# Designing a Nanobody Against a Pasteurella YrhB Domain-Containing Protein

Target sequence: MITKQYAQNKIEKLLKSDFKDQVVILEEATIESKFCWVFFYQSKKYIETQDFSYQLAGNAPYIVSKIDGAIEETGTAYNIAHYIDIFENKMKRSKI

Starting nanobody (the binder), numbered sequentially: EVQLVESGGGLVQPGGSLRLSCTTSTSISNILVTGWYRQAPGKQRELVASILFDGYTKYADSMKGRFTISRDNARNTVFLEMNNLTTEDTAVYYCNAIVYEPGGYLSIYWGQGTQVTVSS

Backbone model:
Amino acid sequence: MITKQYAQNKIEKLLKSDFKDQVVILEEATIESKFCWVFFYQSKKYIETQDFSYQLAGNAPYIVSKIDGAIEETGTAYNIAHYIDIFENKMKRSKI
Amino acid sequence: EVQLVESGGGLVQPGGSLRLSCTTSTSISNILVTGWYRQAPGKQRELVASILFDGYTKYADSMKGRFTISRDNARNTVFLEMNNLTTEDTAVYYCNAIVYEPGGYLSIYWGQGTQVTVSS
């Protein structure tokens, strides 16, 4: 299985491509599940200033598979447990 | 908007214990992460501990074994139990909440802080 740091590095690379150095992973919010990690991110400037004009919207968290490092973007319509359950059920079926 | 109110700070002798409380204006089961940060004079604010919506806890390495974060969902309250305190634990302790809101907003809220002073 891949490490958390390897998964985080993949997401940081993706975020740098999309946002350059303007965002950061909120490590305190990172979730570990049986078959995946979930990474949340937000604007550095929003974090530093608490100014809502810098707040990102629609920045759904990313799921990274512990098995192969595949990245899936989640959604914003449901809580994160919903998206984790979908991913975990899919992984259980794949192993059978 | 989420409001956070800290309590339980005060003066304690070295080796002593305190319990901090953070009461939230919304159900903590709906908050992605609740946590405690601290800031000593002249230093940057640092993470102490956090608790995720599913109850999973995280600690800064220097706090392991001495501090315990927990929650009471019925009271909308998160606790920080602090044991074996030293003068280096003197700081203002801030409650923090990270909320994942509909529409994809990840909002961050802070309390006003509670002073902890460890002194003989």

All structures and binding effects described here are computed, not measured.

## 1. L32->T and I98->F

The binder's L32, in CDR1, rests against target F40, while its I98, in CDR3, contacts target L26 and E28. In the presence of L32->T and I98->F, predicted binding appears diminished. The variant has no reliable docking position, so neither lost hydrophobicity at 32 nor added bulk at 98 can be singled out. The starting design remains the parent.

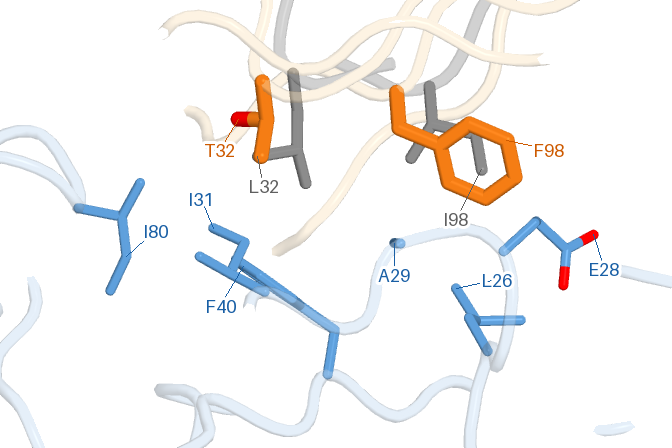
I98->F and L32->T near target L26, E28 and F40, with old side chains gray, new ones orange and target residues blue. Throughout, dashed lines are the polar contacts of just the one model drawn; the text follows the consensus of the predictions, so the two can differ.

## 2. L32->T, L52->E and F53->P

Binder L32 touches target F40. In CDR2, L52 meets target I31, and F53 meets I31 and I80. The modeling suggests that these substitutions greatly loosen binding relative to the parent. No dependable pose emerges. Putting an acid beside a hydrophobic patch and removing an aromatic ring are both plausible causes.

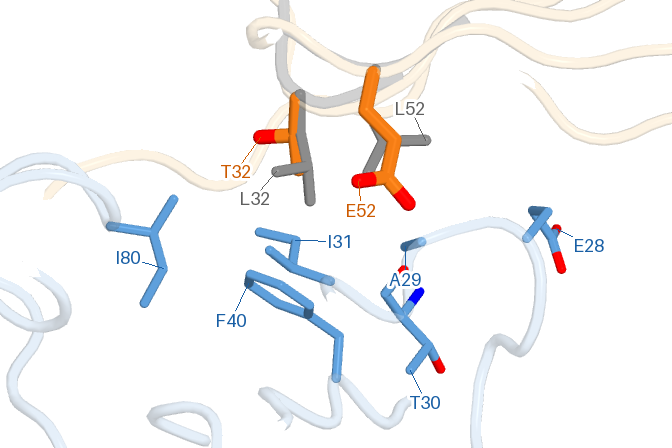
L52->E and L32->T near target I31 and F40, with the variant laid onto the parent's pose.

## 3. K58->W and Y105->V

Binder K58, in CDR2, hydrogen-bonds to the backbone of target E27, E28 and T30, while Y105, in CDR3, lies against target Q55 and A57. Per the model, this pair probably lowers affinity. The nanobody shifts: W58 hydrogen-bonds to target E32, V105 has no lasting partner, and binder L32 leaves target F40 for I31, I80 and A81. The old register may depend on the lysine's backbone bonds.

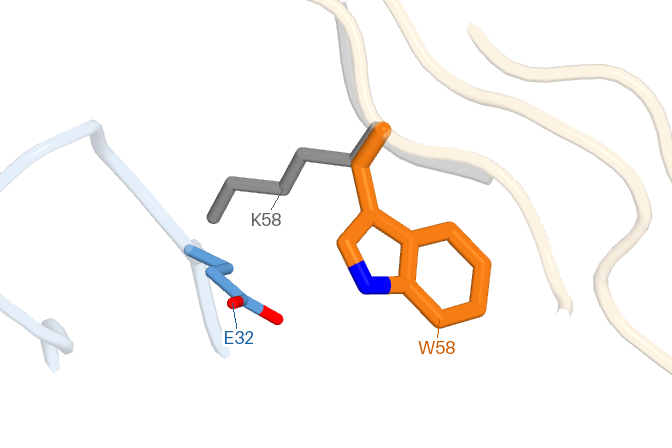
K58->W near target E32, with the old binder laid onto the new pose.

## 4. K58->Y

Here the binder's K58, with its bonds to the target backbone, is replaced alone. If K58->Y is introduced, binding is expected to weaken. Y58 settles against target E32, and a similar shift follows, so changing position 58 is enough to move the nanobody. An aromatic ring seems a poor substitute for a flexible amine that can reach backbone carbonyls.

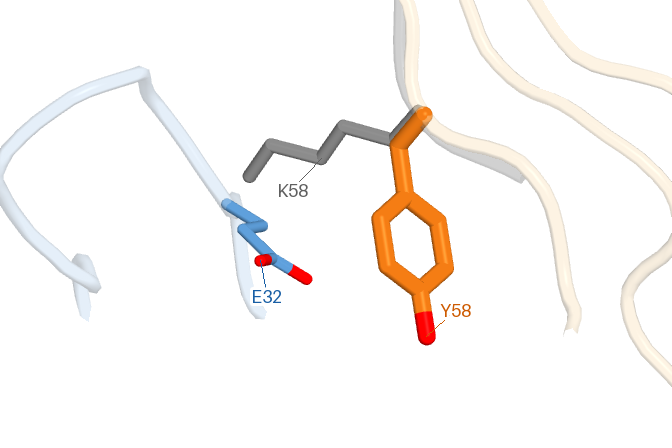
K58->Y near target E32, with the old binder laid onto the new pose.

## 5. I98->D

Binder I98 lies against target L26 and E28. When it comes to I98->D, predicted binding gets much worse. The model cannot place the variant with confidence. Aspartate probably gives up hydrophobic contact with L26 while bringing a negative charge close to E28.

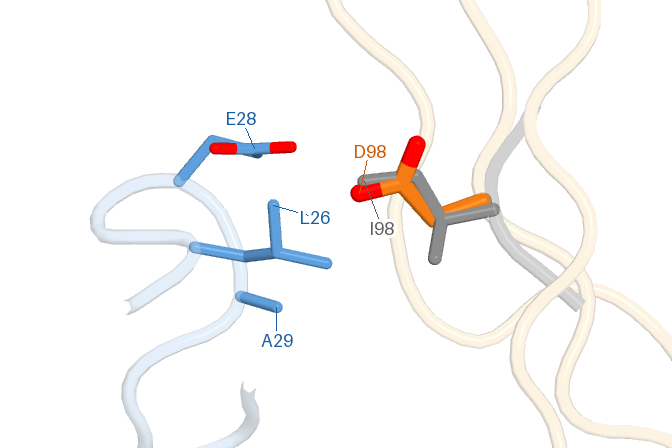
I98->D near target L26, E28 and A29.

## 6. Y100->L, G103->S and G104->Q

In the binder's CDR3, Y100 contacts target F40 and P61 and hydrogen-bonds to the G75 backbone. G103 grazes target G58 and T76, and G104 forms a backbone-to-backbone bond with G58. With these substitutions, modeled binding appears diminished. L100 touches target I80 instead, S103 remains peripheral, and Q104 trades the G58 bond for one to Q55. Losing the ring or the glycines' flexibility could be responsible.

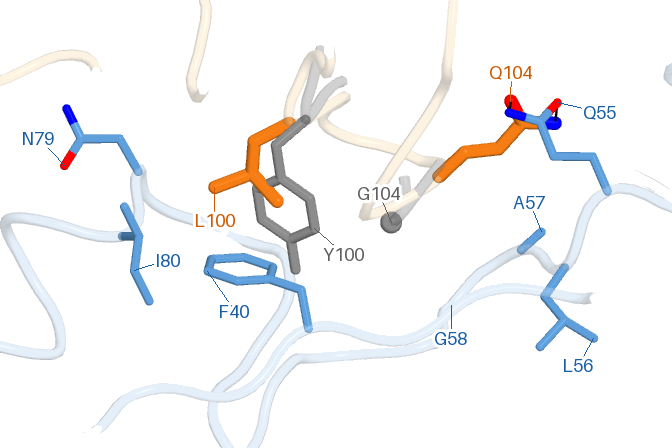
Y100->L and G104->Q near target F40, Q55, G58 and I80.

## 7. L52->F

Binder L52 contacts target I31. The modeled complex suggests that L52->F tightens binding. The ring reaches target A29 as well as I31, and binder I98 also gains A29. Broader hydrophobic coverage apparently outweighs the costs: binder Y37 loses its bond to target E28, while K58 loses its E27 and E28 backbone bonds and approaches the like-charged target K4. This variant becomes the parent.

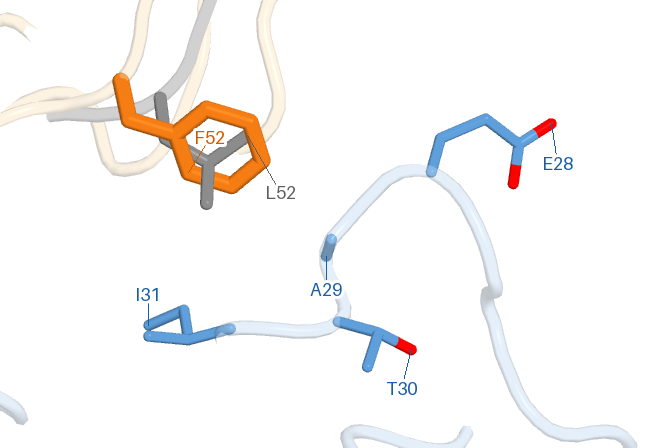
L52->F near target A29, T30 and I31.

## 8. N30->D, T34->V and Y100->W

Binder N30 and T34, in CDR1, make no sustained target contact, while Y100 meets target F40, P61 and the G75 backbone. Per the model, these substitutions probably boost affinity. D30 and V34 stay off the interface, and W100 spreads across target N59, A60, P61 and T76. The larger ring may help, although indirect effects from CDR1 cannot be excluded. All three substitutions pass into the new parent.

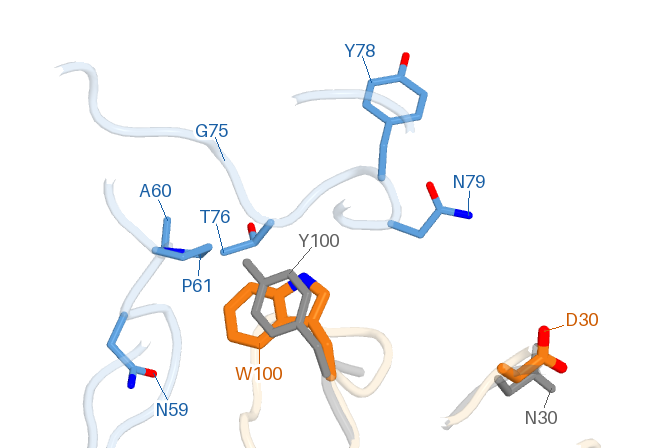
Y100->W and N30->D, with target N59, A60, P61 and T76.

## 9. F52->L, L106->A and I108->L

Binder F52 covers target A29, T30 and I31. In CDR3, L106 contacts target L26 and F40, I108 contacts L26 and Y46, and both form backbone hydrogen bonds. If these substitutions are introduced, binding is expected to weaken sharply. L52 retains only I31, A106 keeps only its backbone bond to Q42, and L108 holds Y46 but loses L26. The combined loss of hydrophobic contact is the likely cause.

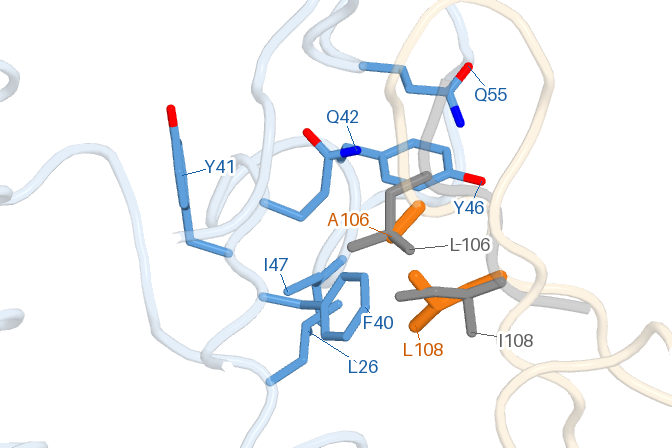
L106->A and I108->L near target L26, F40 and Y46.

## 10. F52->H and L106->Q

Binder F52 spans target A29 to I31, and L106 lies against target L26 and F40. With this pair, predicted binding gets much worse. H52 bonds to the target's E28 backbone but loses I31. Q106 still reaches L26 and F40 and adds hydrogen bonds to N59, while binder K58 gains a salt bridge to target E28. The new polar contacts apparently fail to repay the cost of burying polar groups against nonpolar surfaces.

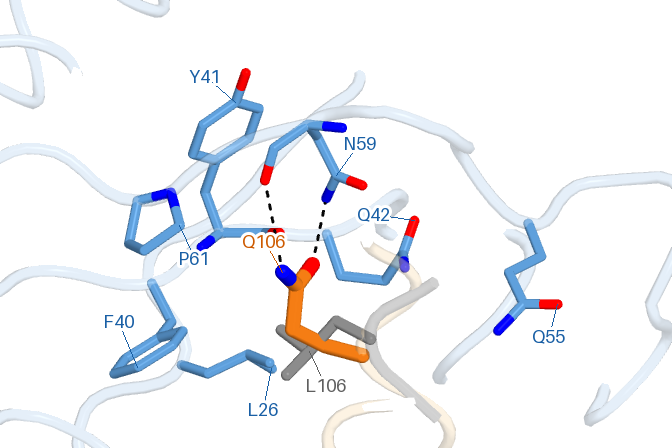
L106->Q near target L26, F40 and N59.

## 11. L32->N, W100->F and I108->M

Binder L32 touches target F40, W100 covers target N59 to P61 and T76, and I108 meets target L26 and Y46. In the presence of these substitutions, predicted binding appears greatly diminished. N32 only brushes F40, F100 contacts F40 and P61, and M108 rests against L26 and I47 while keeping the backbone bond to Y46. A polar residue at 32 and a smaller ring at 100 may both contribute.

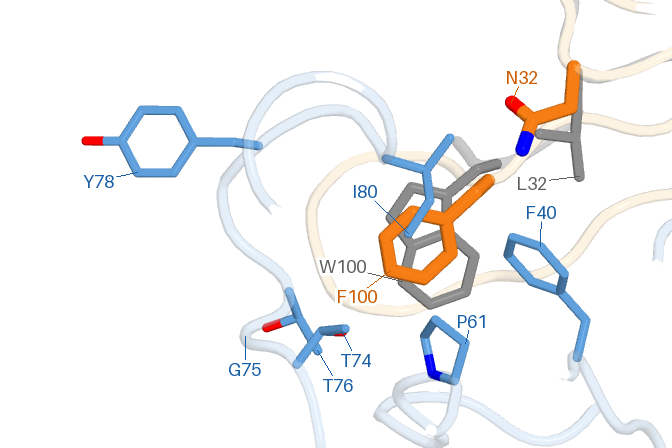
W100->F and L32->N near target F40, P61 and T76.

## 12. W100->Y and S107->T

Binder W100 lies across target N59 to P61 and T76, and S107, in CDR3, hydrogen-bonds to target Q55. The modeled complex suggests that this pair leaves binding about the same. Y100 recovers its earlier contacts, and T107 keeps Q55 while touching the target's own F52. Either both changes are nearly neutral or they offset each other, so tryptophan's advantage remains uncertain. The parent is retained.

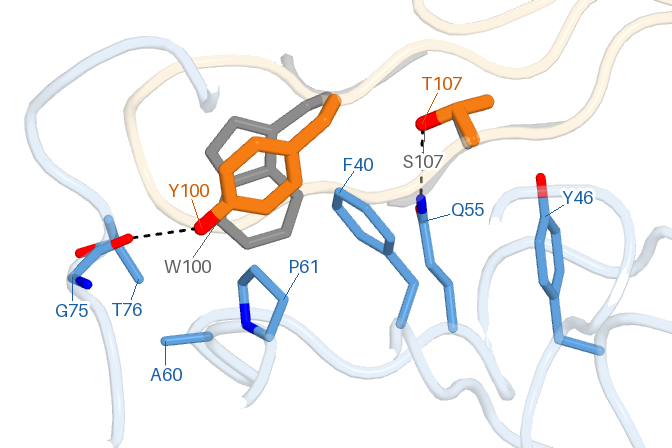
W100->Y and S107->T near target F40, Q55, P61 and G75.

## 13. V33->L, F52->I and I108->L

Binder V33, in CDR1, touches target A29, binder F52 covers A29 to I31, and I108 meets target L26 and Y46. Per the model, these substitutions probably lower affinity substantially. L33 adds target E28, but I52 makes only glancing contact and L108 again loses L26. Every replacement is hydrophobic, which suggests that shape matters too.

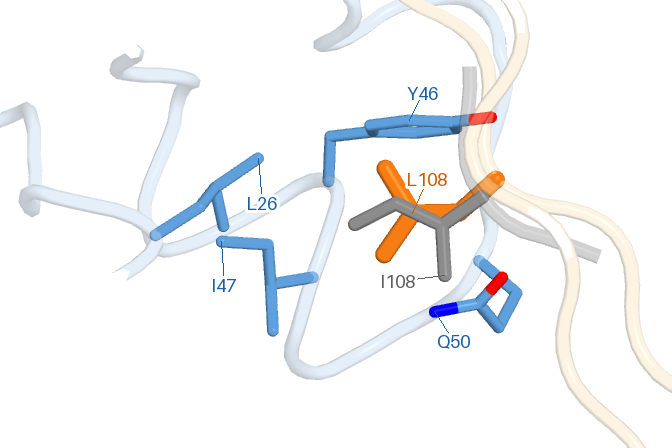
I108->L near target L26, Y46 and I47.

## 14. L32->Y, G104->W and L106->H

Binder L32 and L106 both contact target F40, and G104 bonds to the target's G58 backbone. If these substitutions are introduced, binding is expected to weaken greatly. No trustworthy pose results, so contacts cannot explain the loss. Crowding by the added rings is one possibility.

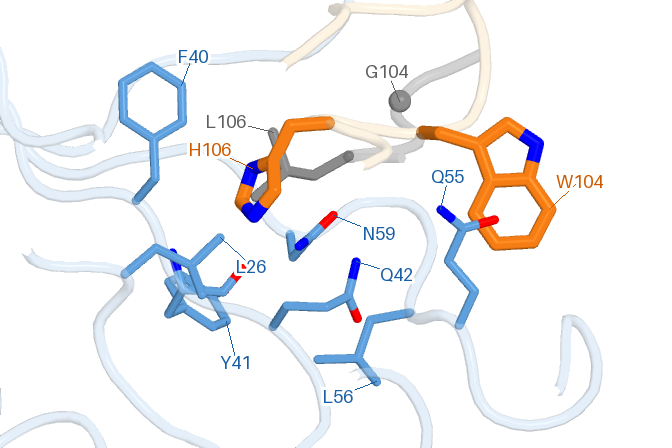
L106->H and G104->W near target L26, F40 and Q55.

## 15. F52->K, Y105->L and L106->F

Binder F52 covers target A29 to I31, Y105 lies against target Q55 and A57, and L106 contacts target L26 and F40. When it comes to this combination, predicted binding gets much worse. K52 keeps only a bond to the T30 backbone, and L105 scarcely reaches A57. F106 preserves the leucine's contacts, making the lost rings at 52 and 105 the likelier causes.

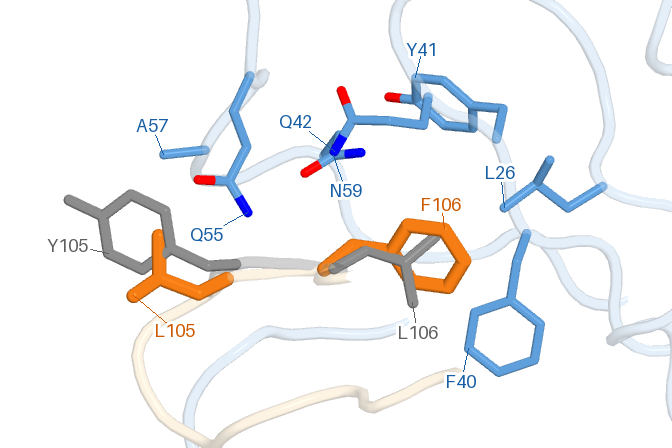
L106->F and Y105->L near target L26, F40, Q55 and A57.

## 16. Y56->A and S107->T

Binder Y56, in CDR2, has no persistent target contact, while S107 hydrogen-bonds to target Q55. In the presence of Y56->A and S107->T, predicted binding appears enhanced. A56 stays off the interface, T107 keeps Q55 and adds target F52, and binder L32 gains target I31. Threonine's extra methyl group may add useful contact, but an indirect benefit from A56 is also possible. Both substitutions are kept.

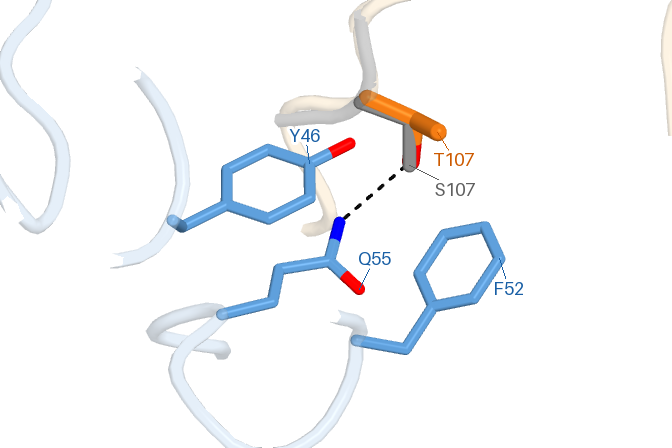
S107->T near target Y46, F52 and Q55.

## What the predictions favor

Variant 16 is the best design, with a confidently modeled interface and predicted binding far better than at the start. It carries N30->D, T34->V, L52->F, Y56->A, Y100->W and S107->T.

Final sequence: EVQLVESGGGLVQPGGSLRLSCTTSTSISDILVVGWYRQAPGKQRELVASIFFDGATKYADSMKGRFTISRDNARNTVFLEMNNLTTEDTAVYYCNAIVWEPGGYLTIYWGQGTQVTVSS

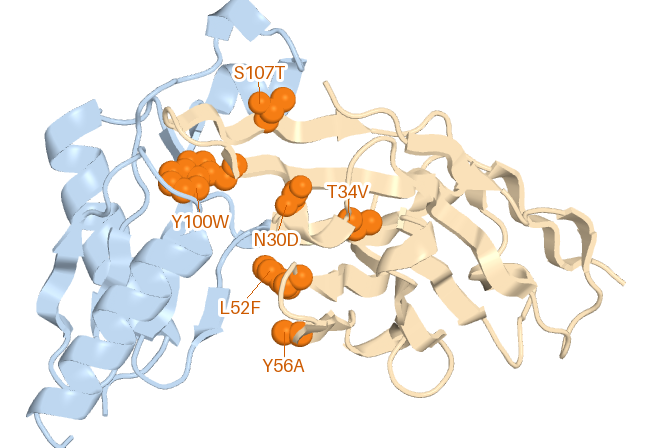
The final complex, with the target pale blue, the binder pale orange and side chains that differ from the start as orange spheres.

The predictions favor well-fitted hydrophobic side chains over the target's L26, A29, I31 and F40. Phenylalanine at binder position 52 has the clearest support, since it improves predicted binding on its own. Binder L32, F53, I98, L106 and I108 complete this surface, although only position 98 among them is tested alone. Position 100 appears to suit a large aromatic residue, tryptophan or tyrosine, near target P61.

Polar contacts seem to set the register. The favored design keeps binder K58 on the target's T30 backbone, glycines at 103 and 104 bonded to the T76 and G58 backbones, and a hydroxyl at 107 for target Q55. The backbone of binder L106 and I108 holds target Q42, Q55 and Y46.

The models argue against an acid at binder position 98 and an aromatic residue at 58. More tentatively, they disfavor replacing the CDR3 glycines, shrinking Y105, or trading hydrophobic contact at 32, 52 and 106 for polar groups, even when those groups form new hydrogen bonds.